The surface this nanobody covers is a patch of β-strands and neighbouring loops, where hydrophobic side chains lie among charged ones. It belongs to a DUF3244 domain-containing protein from Prevotella sp. P3-122.

Target sequence: MDIYLHFDRTFTELGGVVRTPPAPISVTQSDHVFTFAEYLAGETIEVVSDDTIVYTSIIGEDGTVVVPDDLTGDFTLVLYVGDKMYSAEVEL

Starting nanobody: QVQLQESGGGLVQAGGSLRLSCAASGTISVFNPMGWYRQAPGKQREWVAGIAYGGRAFYADFVKGRFTISRDNAKNTVFLQMNSLKPEDTAVYYCNRIPTVSEGDLGPWGKGTQVTVSS

Modelled complex:
Amino acid sequence: MDIYLHFDRTFTELGGVVRTPPAPISVTQSDHVFTFAEYLAGETIEVVSDDTIVYTSIIGEDGTVVVPDDLTGDFTLVLYVGDKMYSAEVEL
Amino acid sequence: QVQLQESGGGLVQAGGSLRLSCAASGTISVFNPMGWYRQAPGKQREWVAGIAYGGRAFYADFVKGRFTISRDNAKNTVFLQMNSLKPEDTAVYYCNRIPTVSEGDLGPWGKGTQVTVSS
């Protein structure tokens, strides 16, 4: 299943500056396995429930992240690329 | 409804240090990362530093290396350690969230805390 991480914010800028947001980042989800493009290897992901980080990992060299099987239900997947934050709602 | 209370400012000689604190009620989360801003008289407010909920920090070019942002998530508190202060760092310092791409005005702002650096 393809999901799209939407740009949320850039940390290094004051709000109110008009700017075209970066395009969404496509991720393939199969059960608890997320597959990113390989250029994203080494970037950080967070799995969030109720505004709390319940899991964090680094994207593997092959672009994959495997989320623990005991995390089930609705979560937010957060990706940091440099100073930019992206997110999407996911079901595990 | 964020309530923001900045403290720790004061008068300090150039080369000195100050530690600012920001108590933020009810809003520190992954989706409300926090930052420090400053406004000198006659200038626009400018971003100084930001910190993600998980601790990843970002700095404006003019303060990188001299200031350190940190947070205590259990206490909903964000800090700014300011070292090697210069007269040009004189301003009122504010904390607030880092805005999303869709957010306009970050209001409301706190009263801020005055930092005055004498030569």

Every structure and outcome here is computed, with nothing measured at the bench. Numbering runs sequentially along each chain, without an antibody scheme. Each candidate alters the parent, the best nanobody so far, and is compared with it.

## Candidate 1

What do phenylalanine in place of Ala52 and leucine in place of Arg56 do in CDR2?

Prediction: Computed affinity decreases sharply. Both original residues touch target Tyr80, with Ala52 also meeting target Phe11, but the candidate cannot be placed reliably. Crowding at 52 is plausible, though neither substitution is tested alone.

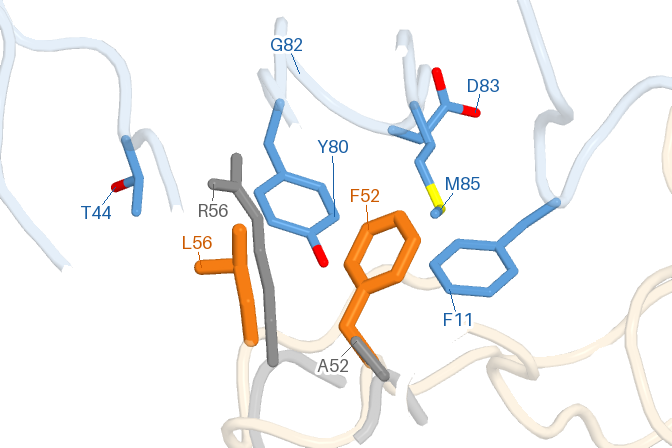
Phenylalanine replacing Ala52 and leucine replacing Arg56 near target Phe11 and Tyr80, with old side chains gray, new ones orange and target residues blue. These views use one predicted model apiece and draw its polar contacts as dashes; the text counts only contacts that most of the models share.

## Candidate 2

How about tyrosine in place of both Val30 in CDR1 and Phe58 in CDR2?

Prediction: Modelled affinity increases, and this becomes the parent. Tyr30 keeps valine's contacts with target Val48 and Ile53, extends to Asp51, Val78 and Met85, and hydrogen-bonds to Glu46 and Tyr80. A ring tipped with a hydroxyl suits such mixed surroundings. Binder Tyr58 bonds to the target's Gly82 backbone, so either substitution may contribute.

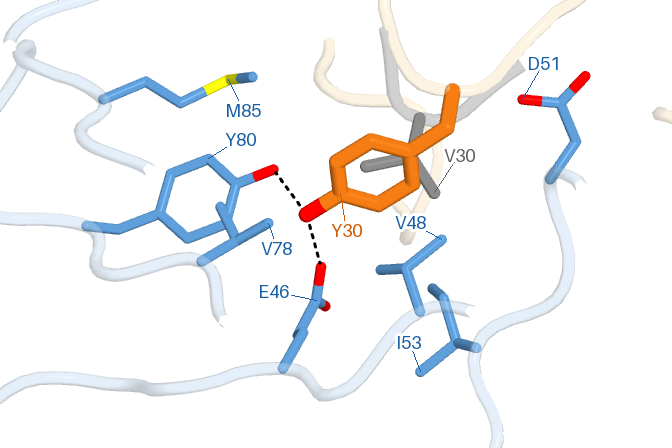
Tyrosine replacing Val30 among target Glu46, Val48, Ile53 and Tyr80.

## Candidate 3

What follows from histidine in place of Thr100 in CDR3?

Prediction: The candidate comes out ahead and is carried forward. Threonine only grazes target Asp8 and Arg9, whereas histidine rests against both, probably because its ring offers more surface. Binder Val101 also gains packing against target Asp8.

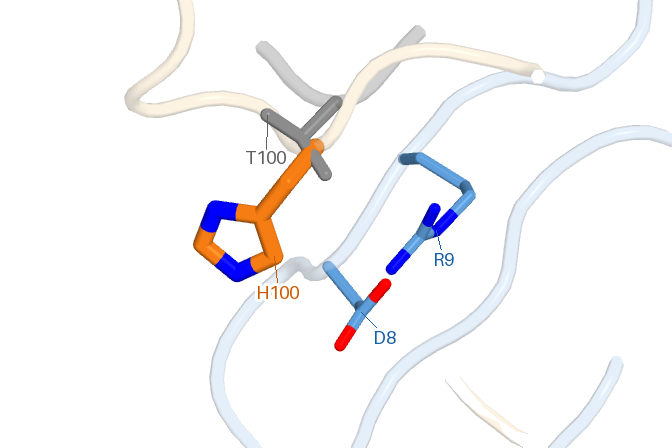
Histidine replacing Thr100 beside target Asp8 and Arg9.

## Candidate 4

What about asparagine in place of Arg56, with valine in place of CDR3's Ile98?

Prediction: Expected affinity is lower. Valine preserves isoleucine's contacts with target Arg9 and Phe11, while asparagine loses target Tyr80. That suggests position 56 is responsible, without isolating it.

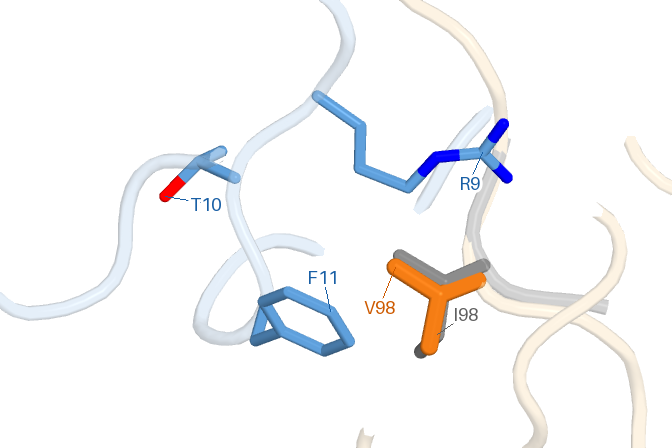
Valine replacing Ile98 near target Arg9 and Phe11.

## Candidate 5

How does tyrosine in place of Arg56 fare?

Prediction: It comes out behind. The ring keeps target Tyr80 and adds Phe11 and a hydrogen bond to the Gly82 backbone. However, binder Ala52 loses target Phe11, and binder Tyr53 loses target Asp51 and Ile53, which may outweigh those gains.

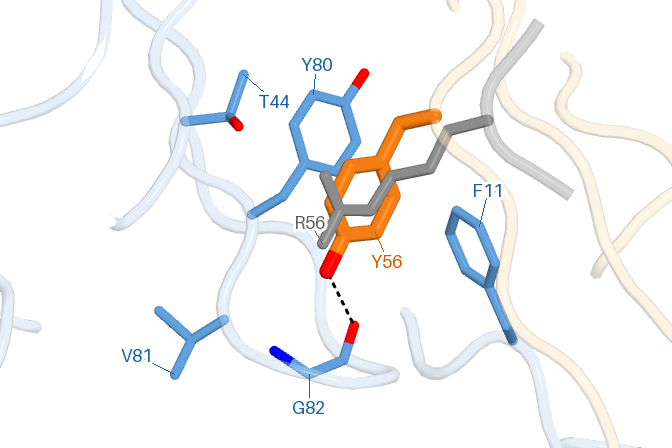
Tyrosine replacing Arg56 near target Phe11, Tyr80 and Gly82.

## Candidate 6

What if CDR3 carries tyrosine in place of Pro99 and lysine in place of His100?

Prediction: Modelled affinity is far lower. In the parent, proline skims target Arg9 and Gly16, and histidine lies against Asp8 and Arg9. No dependable arrangement emerges for the candidate, so contacts cannot divide the blame.

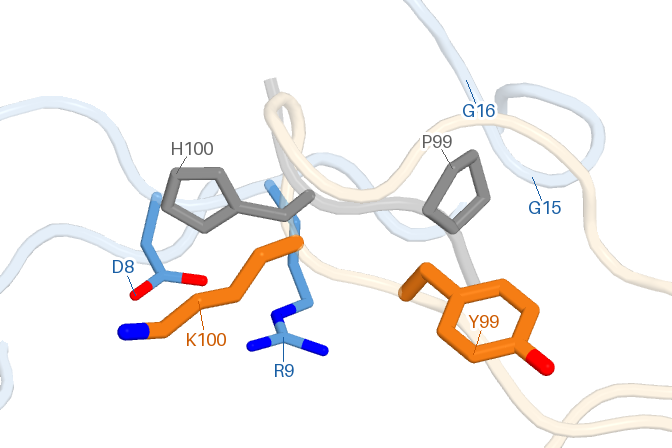
Tyrosine replacing Pro99 and lysine replacing His100 near target Asp8, Arg9 and Gly16.

## Candidate 7

Where does tryptophan in place of CDR1's Phe31 lead, paired with valine in place of Ile98?

Prediction: Computed affinity is about unchanged, and the parent stays. Tryptophan retains the packing on target Thr76, Val78 and Met85, adding Ser87 and a hydrogen bond to Asp51. Valine keeps isoleucine's partners. Both may be tolerated, or their effects may cancel.

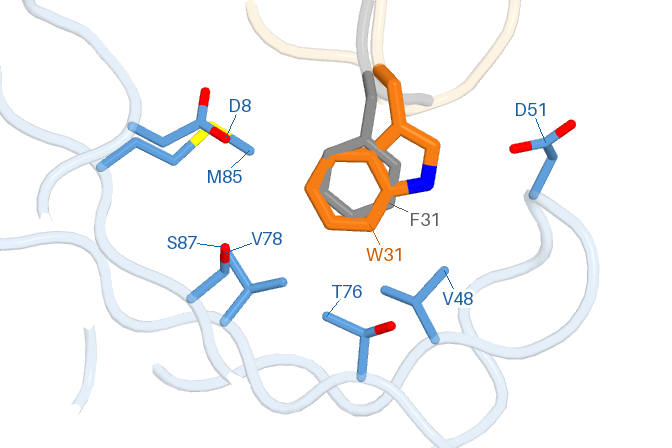
Tryptophan replacing Phe31 near target Asp51, Val78 and Met85.

## Candidate 8

What happens with isoleucine in place of Tyr30 and phenylalanine in place of Tyr58?

Prediction: The pair comes out far behind. Position 30 loses its hydrogen bonds and touches only target Asp51. Position 58 still meets target Phe11 and Asp83, making isoleucine the likelier cause.

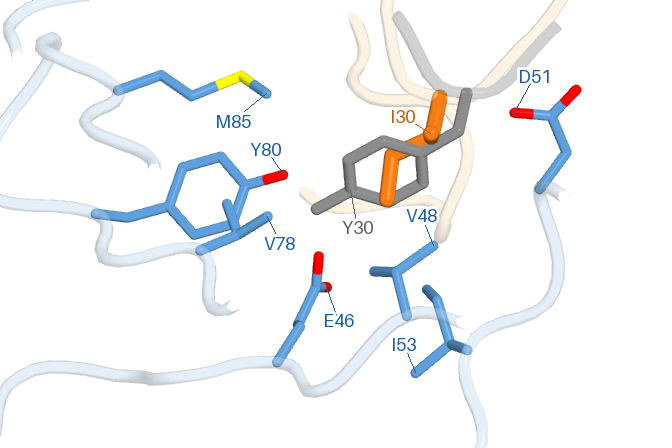
Isoleucine replacing Tyr30 near target Glu46, Asp51 and Tyr80.

## Candidate 9

And glycine in place of Tyr58?

Prediction: Expected affinity decreases steeply. Glycine removes the ring that lies against target Phe11 and Asp83, and the nanobody's placement becomes uncertain. Lost packing or a looser backbone could be responsible.

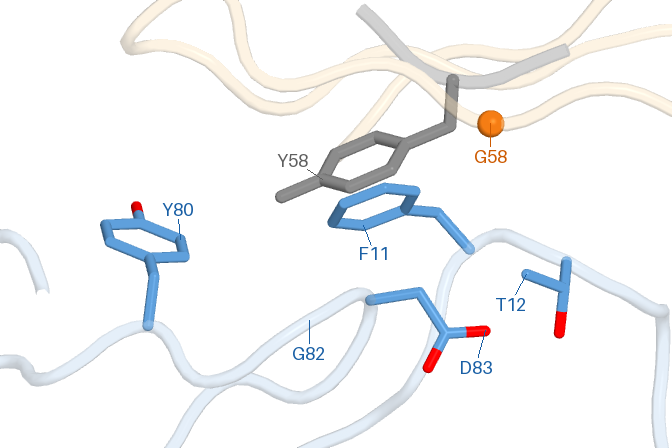
Glycine replacing Tyr58 near target Phe11 and Asp83.

## Candidate 10

What does isoleucine in place of Tyr30 do alone?

Prediction: Computed affinity is much lower. Isoleucine makes no lasting contact where tyrosine spans the hydrophobic patch and bonds to target Glu46 and Tyr80. Hydrophobicity apparently cannot stand in for tyrosine's reach and hydroxyl.

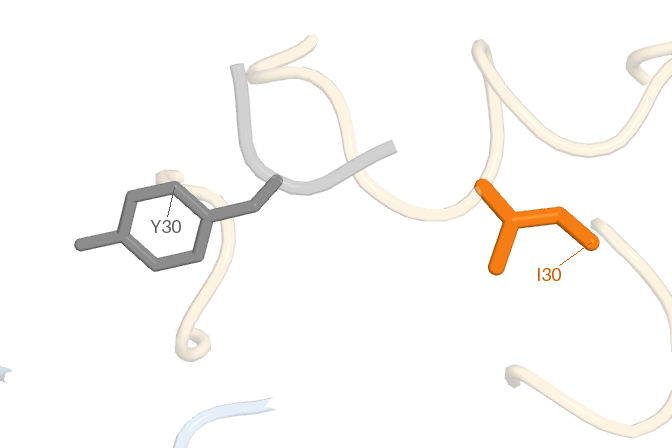
Isoleucine replacing Tyr30, with the old binder overlaid on the new pose and no target residue near enough to draw.

## Candidate 11

How does CDR2 respond to serine in place of Tyr53?

Prediction: Modelled affinity decreases. Tyrosine leans on target Ile53 and hydrogen-bonds to the Asp51 backbone, while serine, presumably too short, does neither. Binder Tyr30 and Phe31 also lose some packing.

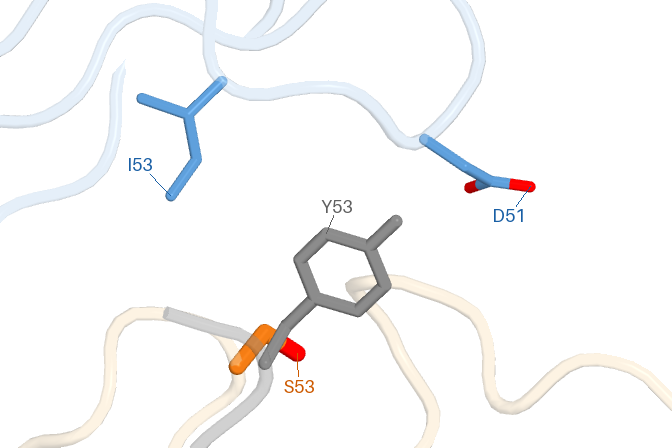
Serine replacing Tyr53 near target Asp51 and Ile53.

## Candidate 12

What comes of glutamine in place of Ile98?

Prediction: It comes out behind the parent. The backbone hydrogen bond to target Arg9 and the contact with Phe11 survive, but packing against Arg9 disappears. A polar amide seems less suited here than a branched hydrocarbon.

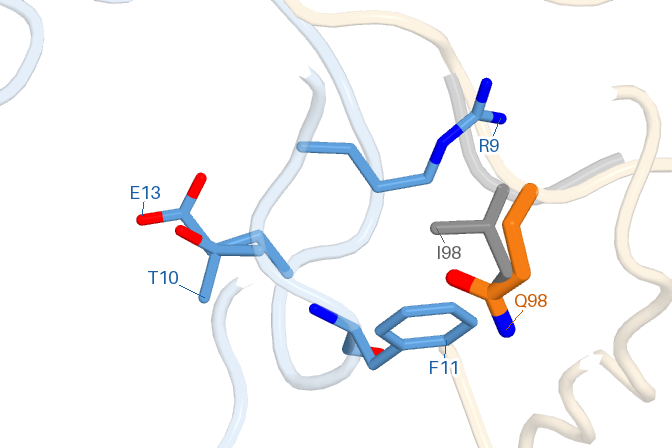
Glutamine replacing Ile98 near target Arg9 and Phe11.

## Candidate 13

What about glycine in place of Ser29 in CDR1?

Prediction: Expected affinity is higher, giving a new parent. Both residues merely brush target Asp51, so contacts do not explain the gain. Glycine might let the loop adopt a more comfortable shape.

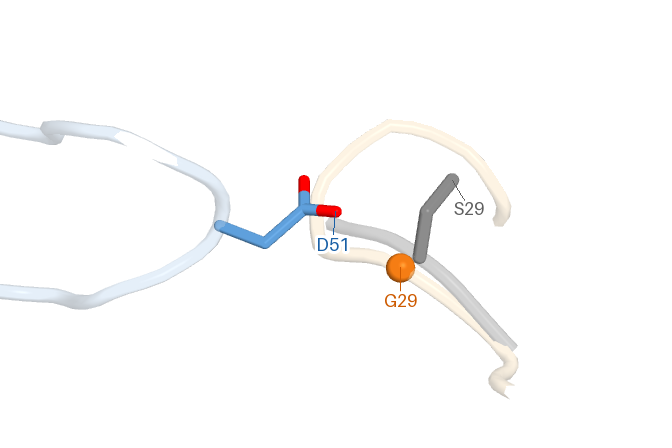
Glycine replacing Ser29 near target Asp51.

## Candidate 14

How does tyrosine in place of Arg56 fare in this parent?

Prediction: Computed affinity is lower. Tyrosine again adds target Phe11 and Gly82, but gives up arginine's hydrogen bond to target Thr44. Binder Tyr30 and Tyr53 both lose bonds to target Asp51, again suggesting a local gain paid for elsewhere.

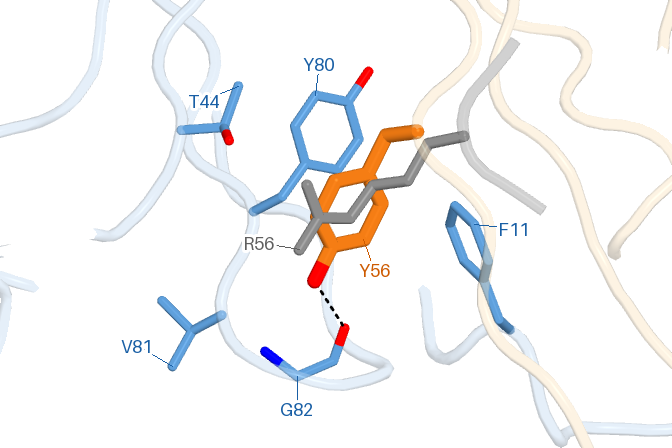
Tyrosine replacing Arg56 near target Phe11, Thr44 and Gly82.

## Candidate 15

What happens with tyrosine in place of Phe31?

Prediction: Modelled affinity decreases greatly. Tyrosine gains a hydrogen bond to target Thr76 but loses Val78 and Met85. Accommodating the hydroxyl may pull the ring off those hydrophobic side chains.

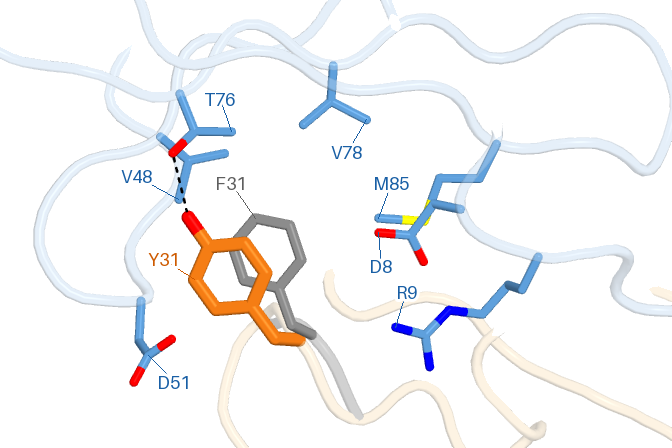
Tyrosine replacing Phe31 near target Thr76, Val78 and Met85.

## Candidate 16

And asparagine in place of Phe31?

Prediction: This candidate comes out far behind. Only the backbone hydrogen bond to target Arg9 remains at this position. A small polar side chain seems unable to cover target Thr76, Val78 and Met85.

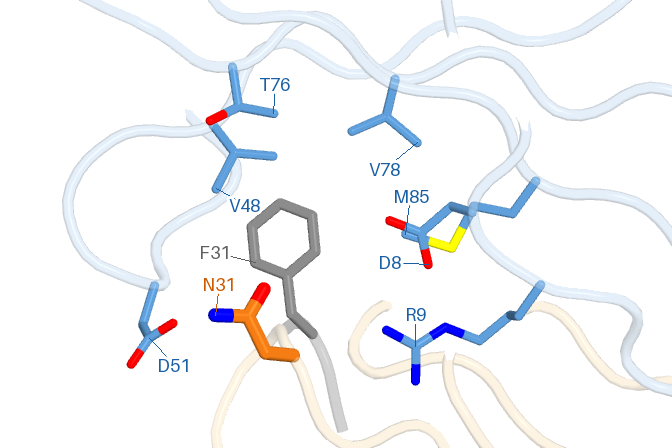
Asparagine replacing Phe31 near target Arg9, Val78 and Met85.

## Candidate 17

How does leucine in place of Phe31 compare?

Prediction: Expected affinity is far lower. Leucine also keeps the backbone bond to target Arg9 and loses all of phenylalanine's packing. Since leucine is hydrophobic, size and flat shape probably matter too.

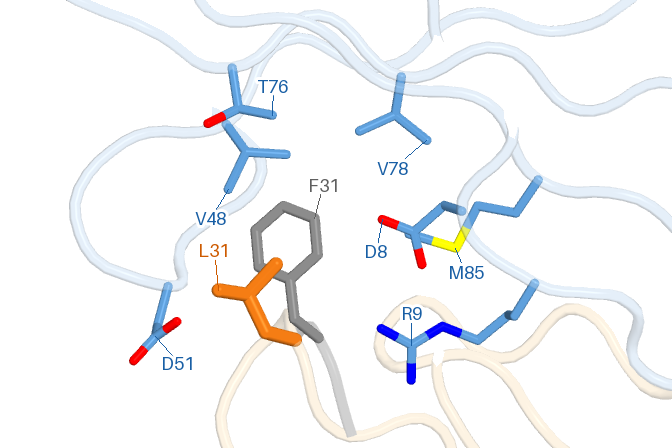
Leucine replacing Phe31 near target Thr76, Val78 and Met85.

## Candidate 18

What does proline in place of Ala52 do?

Prediction: Computed affinity decreases sharply. Proline keeps target Phe11 but loses Tyr80, and binder Arg56 parts from target Thr44 and Tyr80. Like phenylalanine earlier, proline may fit poorly where alanine sits.

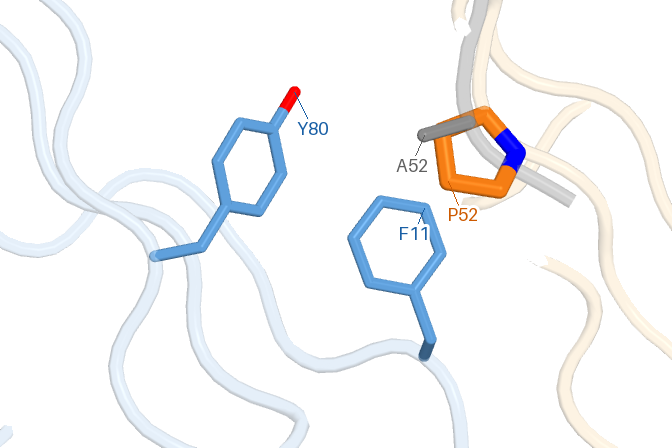
Proline replacing Ala52 near target Phe11 and Tyr80.

## Candidate 19

What about tyrosine in place of Phe31 with proline in place of CDR3's Val101?

Prediction: Together they come out far behind. Tyrosine again loses target Val78 and Met85. Proline touches target Phe7, Arg9 and Val18, but it has no backbone NH, and valine's backbone bond to target Asp8 is gone. Tyrosine alone is already costly, so proline's share is unclear.

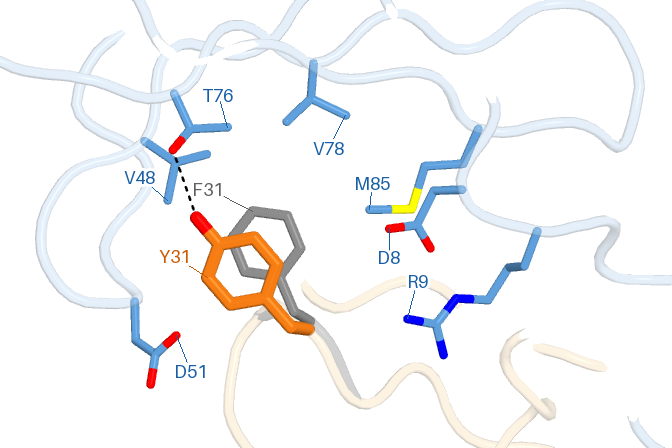
Tyrosine replacing Phe31 near target Arg9, Thr76 and Met85.

## What this target wants

The best design is candidate 13, with glycine in place of Ser29, tyrosine in place of Val30 and Phe58, and histidine in place of Thr100. Its predicted affinity is far higher than the starting nanobody's, and its interface is modelled with confidence.

Final sequence: QVQLQESGGGLVQAGGSLRLSCAASGTIGYFNPMGWYRQAPGKQREWVAGIAYGGRAYYADFVKGRFTISRDNAKNTVFLQMNSLKPEDTAVYYCNRIPHVSEGDLGPWGKGTQVTVSS

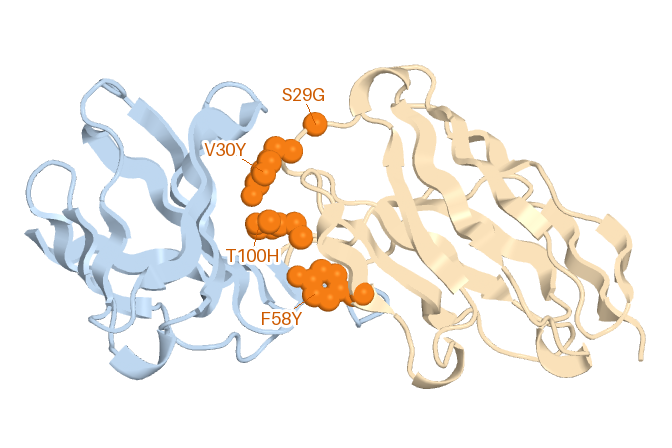
The final complex, with the target pale blue, the binder pale orange and side chains that differ from the start as orange spheres.

The predictions favor two CDR1 aromatics over the target's hydrophobic strands: tyrosine at 30, which also reaches polar partners, and phenylalanine at 31, where tryptophan may be tolerated. Next door, they prefer glycine to serine at 29.

In CDR2 they favor a small alanine at 52, tyrosine at 53, arginine at 56 and an aromatic ring at 58 against target Phe11. In CDR3 they favor a branched hydrophobic residue at 98 and histidine at 100, with backbone bonds from binder Ile98 and Val101 to target Arg9 and Asp8 left intact.

They disfavor isoleucine at 30, smaller side chains or tyrosine at 31, proline at 52, and stripping the ring from 53 or 58. Tyrosine at 31 and at 56 carries a broader warning: a new hydrogen bond can come with lower predicted affinity when existing contacts are lost along the way.